Client: The target is the type I-E CRISPR-associated protein Cas6/Cse3/CasE: MYLSRLFLSEGNRQANQDLRSPYALHQSIRWAFPGAGEAGGPLPDGERLLWRNDDSKGLLVQSVTCPDWPALEDRWPGYFRGVEVRPLNLSGLREGDRLLFRLRANVTVSRYRNGQDRAADPRTKREALRGAREQLEWLDRQGERGGFTVLGADIVQSGNVRLYKARGGAPMTLFAVTFEGLLAVENADQLAQTVQGGIGKAKSLGFGLLSLARG

The starting minibinder is: MELPIPEGYKAVPVENYEEILEYAKKFFSKPFTLSSDNVNLLYEGKWYVVDEDGKVYELVPEDEQ

This is the structural model for those sequences.
Amino acid sequence: MYLSRLFLSEGNRQANQDLRSPYALHQSIRWAFPGAGEAGGPLPDGERLLWRNDDSKGLLVQSVTCPDWPALEDRWPGYFRGVEVRPLNLSGLREGDRLLFRLRANVTVSRYRNGQDRAADPRTKREALRGAREQLEWLDRQGERGGFTVLGADIVQSGNVRLYKARGGAPMTLFAVTFEGLLAVENADQLAQTVQGGIGKAKSLGFGLLSLARG
Amino acid sequence: MELPIPEGYKAVPVENYEEILEYAKKFFSKPFTLSSDNVNLLYEGKWYVVDEDGKVYELVPEDEQ
């Protein structure tokens, strides 16, 4: 597995477009993965691509294979002003390890409406969890499923984000929460699978990357 | 330890590596990563690999032949 930190050039037209459109960004970074084929093709079998825009800290990209960022720079000269790629080794995780984490996630649930008679109307809708308590409870449930316990977390950003998923389509709105904190490893193999697969919905749109660090 | 070398490239040793090594140490030290000290980076329009022992390589395309 590999972790890249990218700093896109403000003077580059393609880089600016990609910073405004998660769909465009996802399409552009696929160019670094030979075997994805021409534009619009699927990623190679076994490739998993997660990313998060950390604003001034750059664009974080997680992949299975080592990205060919030189090929992307050759396609759009001046696209990058800085690139760092490091091997990510999750086999060193141990139960009881305490790790710093960051996660930007689409924090929603399926619910019946208030006062809804389920027998008369069984439909549910996707609702954002807008309260801090509910968001932290949601994160705890992700930990129970993902092989970790949240020891403490801050909500550093919360709100709607406007995204374009398809060319020429109407913008969509997603509810985003960015968590930072400390977790304990409960099941190392399960946590490694969770990191590799990501957490929650909208992963191709820059959500669900669980980044970890030692303190 | 595996070096972060993209497929189709090879790493060639660099003789005048001190500036690149100092750049790698200062610019890319980060919290919130669980990653190796082996790094591939962009510096002044060229691509380098710095291993965990501090050896520096330039990435070049493999020969087509």

Consultant: All structures and outcomes here are computed predictions, and real binding may differ.

Client: Tag the P6Y, E7N, F32I variant: better, worse or tie.

Consultant: Far worse, by prediction. Binder Pro6 originally rests against target Cys66, Pro67 and Asp68, and binder Phe32 against target Leu100 and Phe101, while binder Glu7 has no stable partner. The variant cannot be placed reliably, so the cause is unclear.

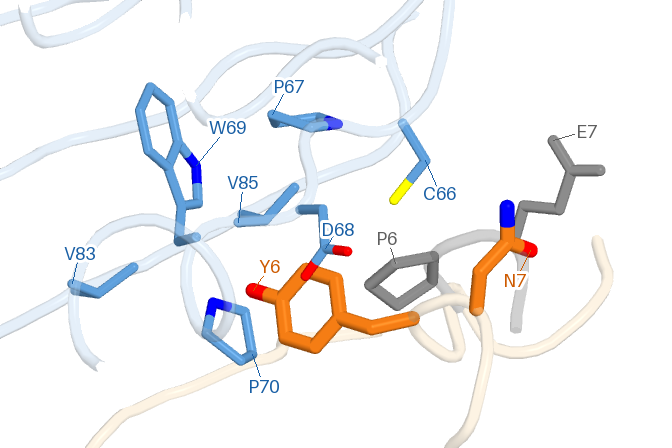
P6Y and E7N, with old side chains gray, new ones orange and target residues, including Cys66, Pro67 and Asp68, blue. These views use one predicted model apiece and draw its polar contacts as dashes; some don't hold up in repeat predictions, and the text doesn't count them.

Client: True or false: L3F with L34V would boost affinity.

Consultant: False; predicted affinity falls sharply. Binder Leu34 nestles against target Leu93, Leu212 and Arg214, with a backbone hydrogen bond to Leu212. Valine loses that bond and only grazes the patch, perhaps because it is too short. Binder position 3 makes little contact either way.

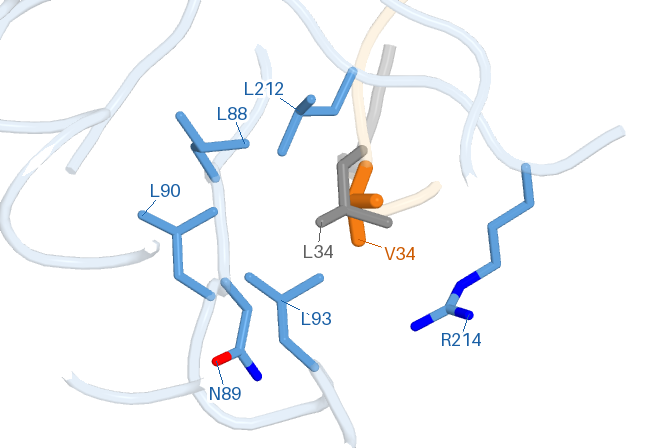
L34V beside target Leu93, Leu212 and Arg214.

Client: I'm curious whether L34F with N40Q holds the target more firmly than the baseline does.

Consultant: Yes, more firmly in the model, so both are kept. Binder Phe34 additionally reaches target Leu90, Gly92 and Leu99, and its backbone bond moves from target Leu212 to Asn89. The ring plausibly fills this leucine-rich patch better. Binder Gln40 retains the backbone bond to target Val85, though this step isolates neither change.

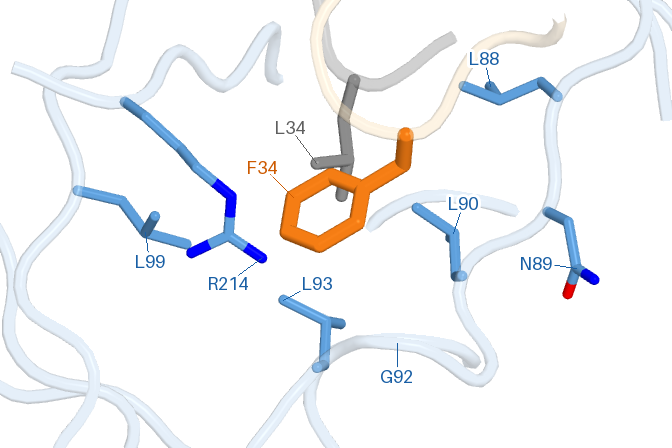
L34F among target Leu90, Gly92, Leu93 and Leu99.

Client: Should I expect L3E with P6L to boost binding?

Consultant: No, expect a steep decline. In the baseline, binder Leu3 only brushes target Tyr2, while binder Pro6 lies along target Cys66 to Asp68. Proline's rigidity may shape its loop, but the variant has no dependable bound structure to check.

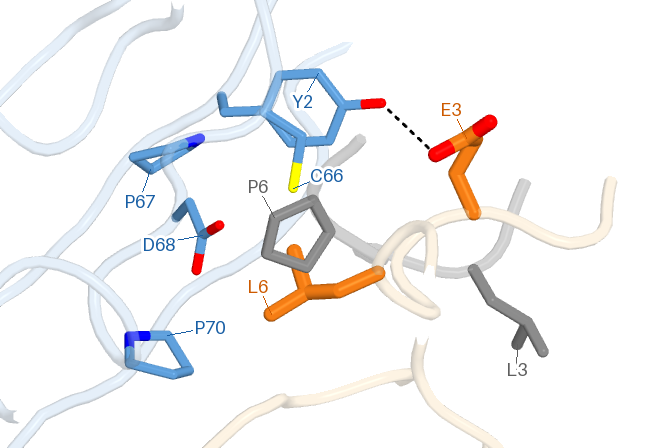
P6L and L3E near target Tyr2, Cys66 and Asp68.

Client: How would you tag F34L, S36K and Q40M: better, worse or tie?

Consultant: Far worse, as modelled. Binder Leu34 gives up target Asn89, Leu90, Gly92 and Leu99. Binder Lys36 loses serine's hydrogen bonds to target Arg86 and Pro87, possibly repelled by the arginine. Binder Met40 preserves the bond to target Val85, so suspicion falls on the two loop changes.

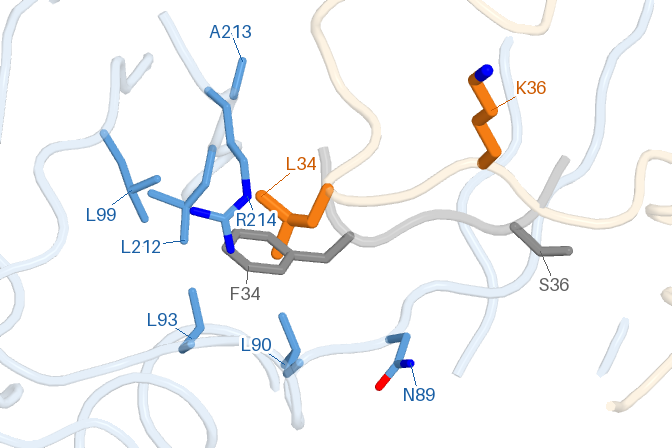
F34L and S36K with target Asn89, Leu93 and Leu212.

Client: True or false: P31W would raise affinity.

Consultant: True, predicted affinity goes up, and the change joins the baseline. Binder Pro31 merely skims target Arg86, whereas tryptophan spreads over target Phe101, Arg102 and Ser211 to Ala213. Its broad ring probably buries more surface, outweighing binder Phe34's lost contact with target Gly92.

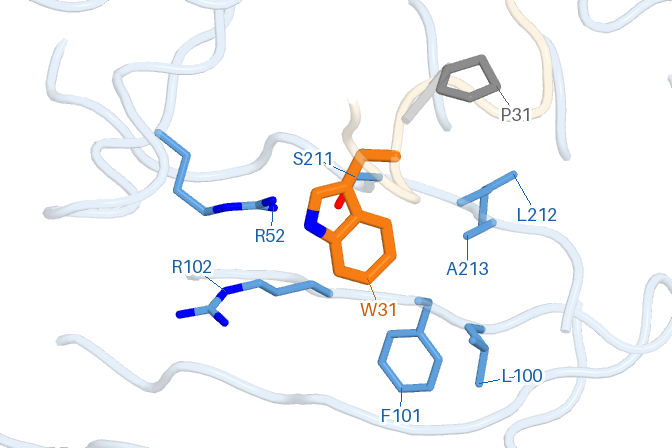
P31W near target Phe101, Arg102 and Leu212, with the old binder overlaid on the new pose.

Client: I'd like your view on whether W47F tightens the hold.

Consultant: No, the predicted hold is about as firm, and binder Trp47 stays. Phenylalanine still meets target Trp69, Pro70, Glu73 and Val83, missing only Phe80. A smaller aromatic ring seems sufficient at this strand position.

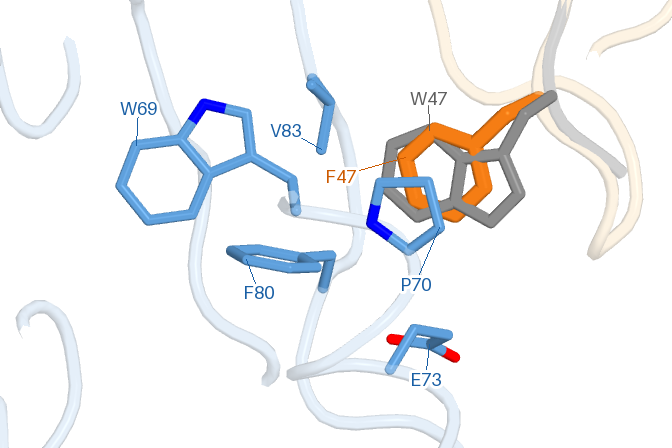
W47F beside target Trp69, Pro70, Phe80 and Val83.

Client: Should I expect a boost from L3M, P4K and L42F?

Consultant: No, expect a large drop. Binder Pro4 sits against target Tyr2, Val85 and Pro87, but neither binder Lys4 nor Met3 finds a lasting contact. Charged lysine may suit that largely nonpolar surface poorly. Binder Phe42 keeps its backbone bond to target Val83 and adds target Arg81 and Gly82, without rescuing the combination.

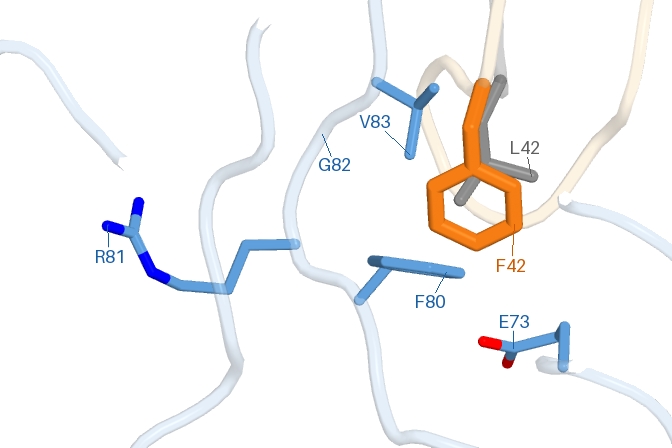
L42F beside target Phe80, Arg81, Gly82 and Val83.

Client: Better, worse or tie for E15K, S29P and T33A?

Consultant: Better, by prediction, and this becomes the baseline. Binder Ala33 trades threonine's hydrogen bond to target Arg214 for a backbone bond with target Leu212. Binder Pro29 touches target Arg5 more lightly than serine does, while neighbouring binder Phe28 gains target Phe7, Glu84 and Arg86. Binder position 15 stays unengaged. The loop may settle more favorably, but no single change can take the credit.

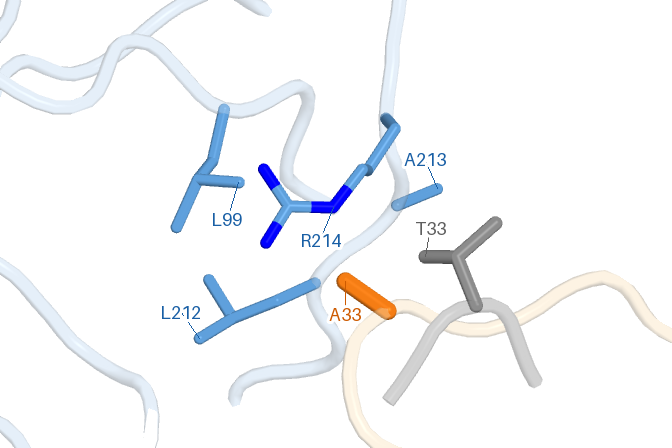
T33A beside target Leu212, Ala213 and Arg214.

Client: True or false: P4I, K30T and V39W would improve affinity.

Consultant: False; computed affinity drops a long way. Binder Ile4 keeps proline's partners, binder Trp39 meets target Arg86 as valine does, and binder Thr30 leaves that arginine to bond with target Arg5. Binder Met1 and Pro6 shed some contacts, but these shifts hardly explain so large a loss.

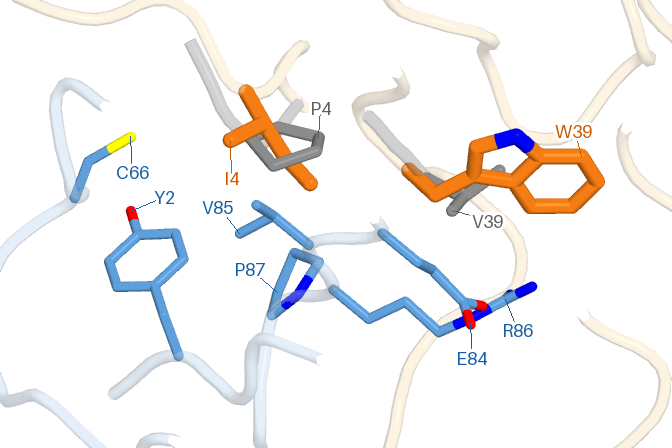
P4I and V39W with target Tyr2, Val85, Arg86 and Pro87.

Client: I wonder whether F28M, D37T and L41H leave the target more firmly bound.

Consultant: No, less firmly in the model. Binder Met28 loses phenylalanine's contacts with target Phe7 and Glu84 and its backbone bond to target Arg86. Binder His41 also lets go of target Glu84. Those losses may outweigh binder Thr37's new bond to target Arg86.

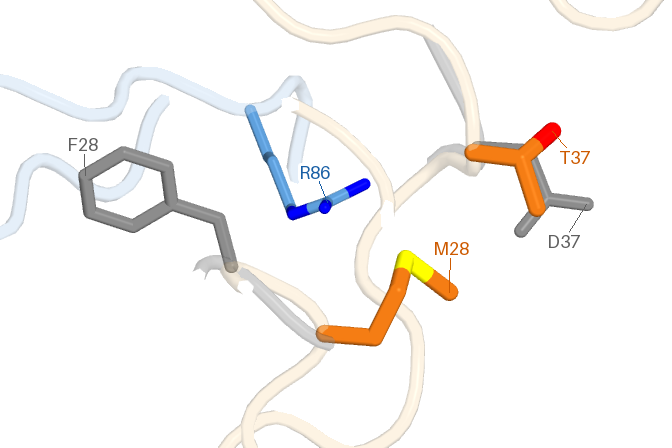
F28M and D37T around target Arg86, with the old binder overlaid on the new pose.

Client: Should I expect A33L to help binding?

Consultant: No, expect a decline. Binder Leu33 keeps the backbone bond to target Leu212 and reaches target Leu99, but binder Phe34 loses that same Leu99. The bulkier side chain seems to compete with its neighbour.

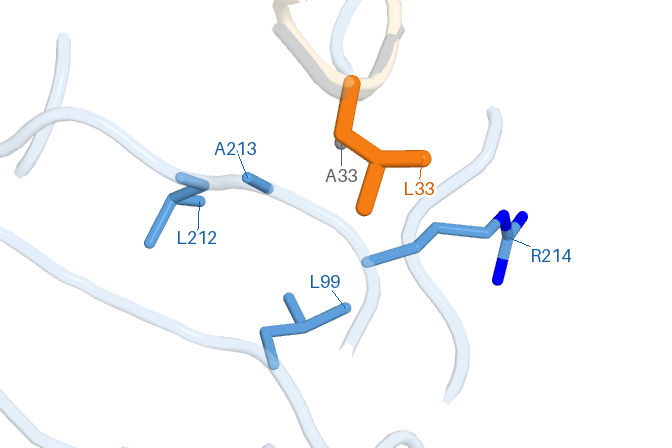
A33L beside target Leu99, Leu212 and Arg214.

Client: Tag P6K, F34Y and S35W: better, worse or tie.

Consultant: Far worse in the prediction. Binder Tyr34 leaves the leucine-rich patch, perhaps because its hydroxyl is costly to bury, while binder Trp35 shifts from target Arg86 to Leu88 and Leu90. Binder Lys6 forms a salt bridge with target Asp68 but abandons target Cys66 and Pro67. Any of these could contribute.

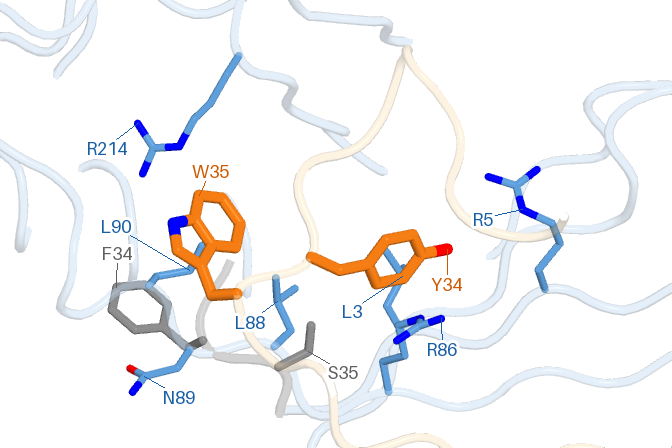
F34Y and S35W near target Arg86, Leu88 and Leu90, with the old binder overlaid on the new pose.

Client: True or false: F32Y with Q40M would boost affinity.

Consultant: False; predicted affinity stays about level, and the baseline stands. Either ring at binder position 32 contacts target Leu3, Arg5, Leu60 and Ser211. Binder position 40 bonds to target Val85 through its backbone, which probably explains its tolerance.

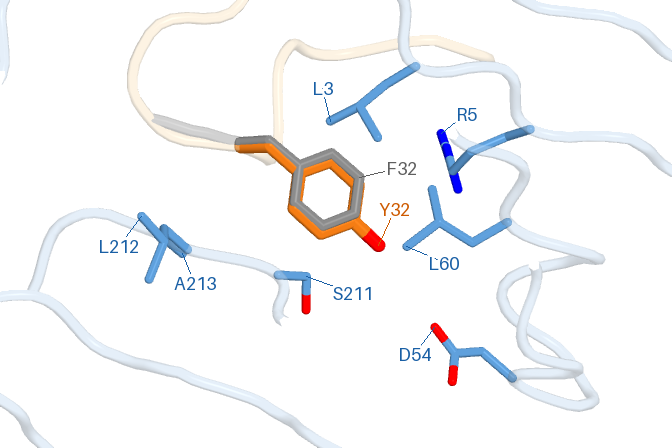
F32Y among target Leu3, Arg5, Leu60 and Ser211.

Client: I'm curious whether F28D with F34L gives a firmer hold.

Consultant: No, the modelled hold is weaker. Binder Asp28 loses all of phenylalanine's contacts. Binder Leu34 keeps target Asn89 and Leu93 and gains Leu212, but no longer reaches target Leu90, Gly92 or Leu99. Removing both rings likely reduces the buried nonpolar surface.

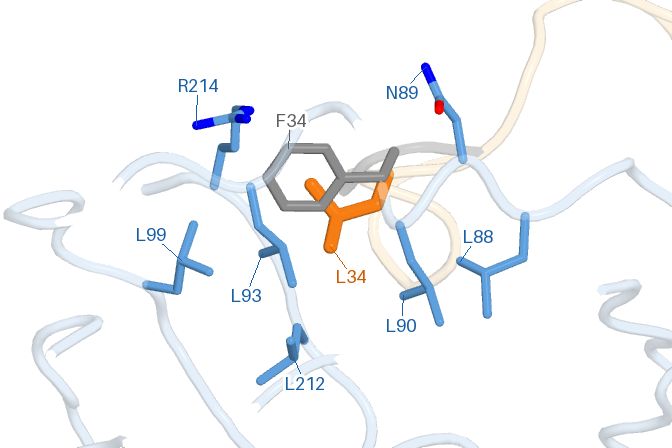
F34L beside target Asn89, Leu90, Leu93 and Leu99.

Client: Which design comes out best overall?

Consultant: The one carrying E15K, S29P, P31W, T33A, L34F and N40Q, predicted to bind far better than the start, with a confidently modelled interface: MELPIPEGYKAVPVKNYEEILEYAKKFFPKWFAFSSDNVQLLYEGKWYVVDEDGKVYELVPEDEQ

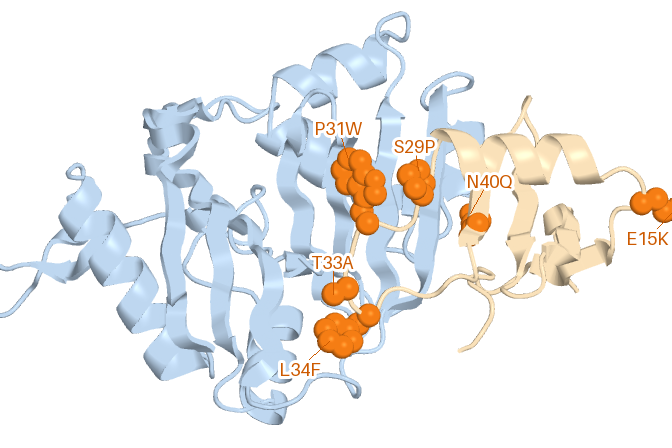
The whole final complex, with the target pale blue, the binder pale orange and side chains that differ from the start as orange spheres.

Client: What does this target want from a binder?

Consultant: The predictions favor backbone pairing flanked by nonpolar contacts. Binder Ser36, Gln40 and Leu42 pair with target Pro87, Val85 and Val83, while binder Ala33 and Phe34 bond to target Leu212 and Asn89.

In the binder's loop, they favor phenylalanine at 34 for the target's leucine-rich patch, a small neighbour at 33, and aromatics at 28, 31 and 32. Binder Trp31 helps as a lone change, although in the final model it contacts target Lys57 instead, so its placement is less certain. Binder positions 32 and 47 accept another aromatic, and 40 accepts methionine.

The predictions discourage leucine at binder position 33, smaller or more polar residues at 28 and 34, lysine at 36, and replacing binder Pro4 or Pro6. Only the first of those warnings rests on an isolated change.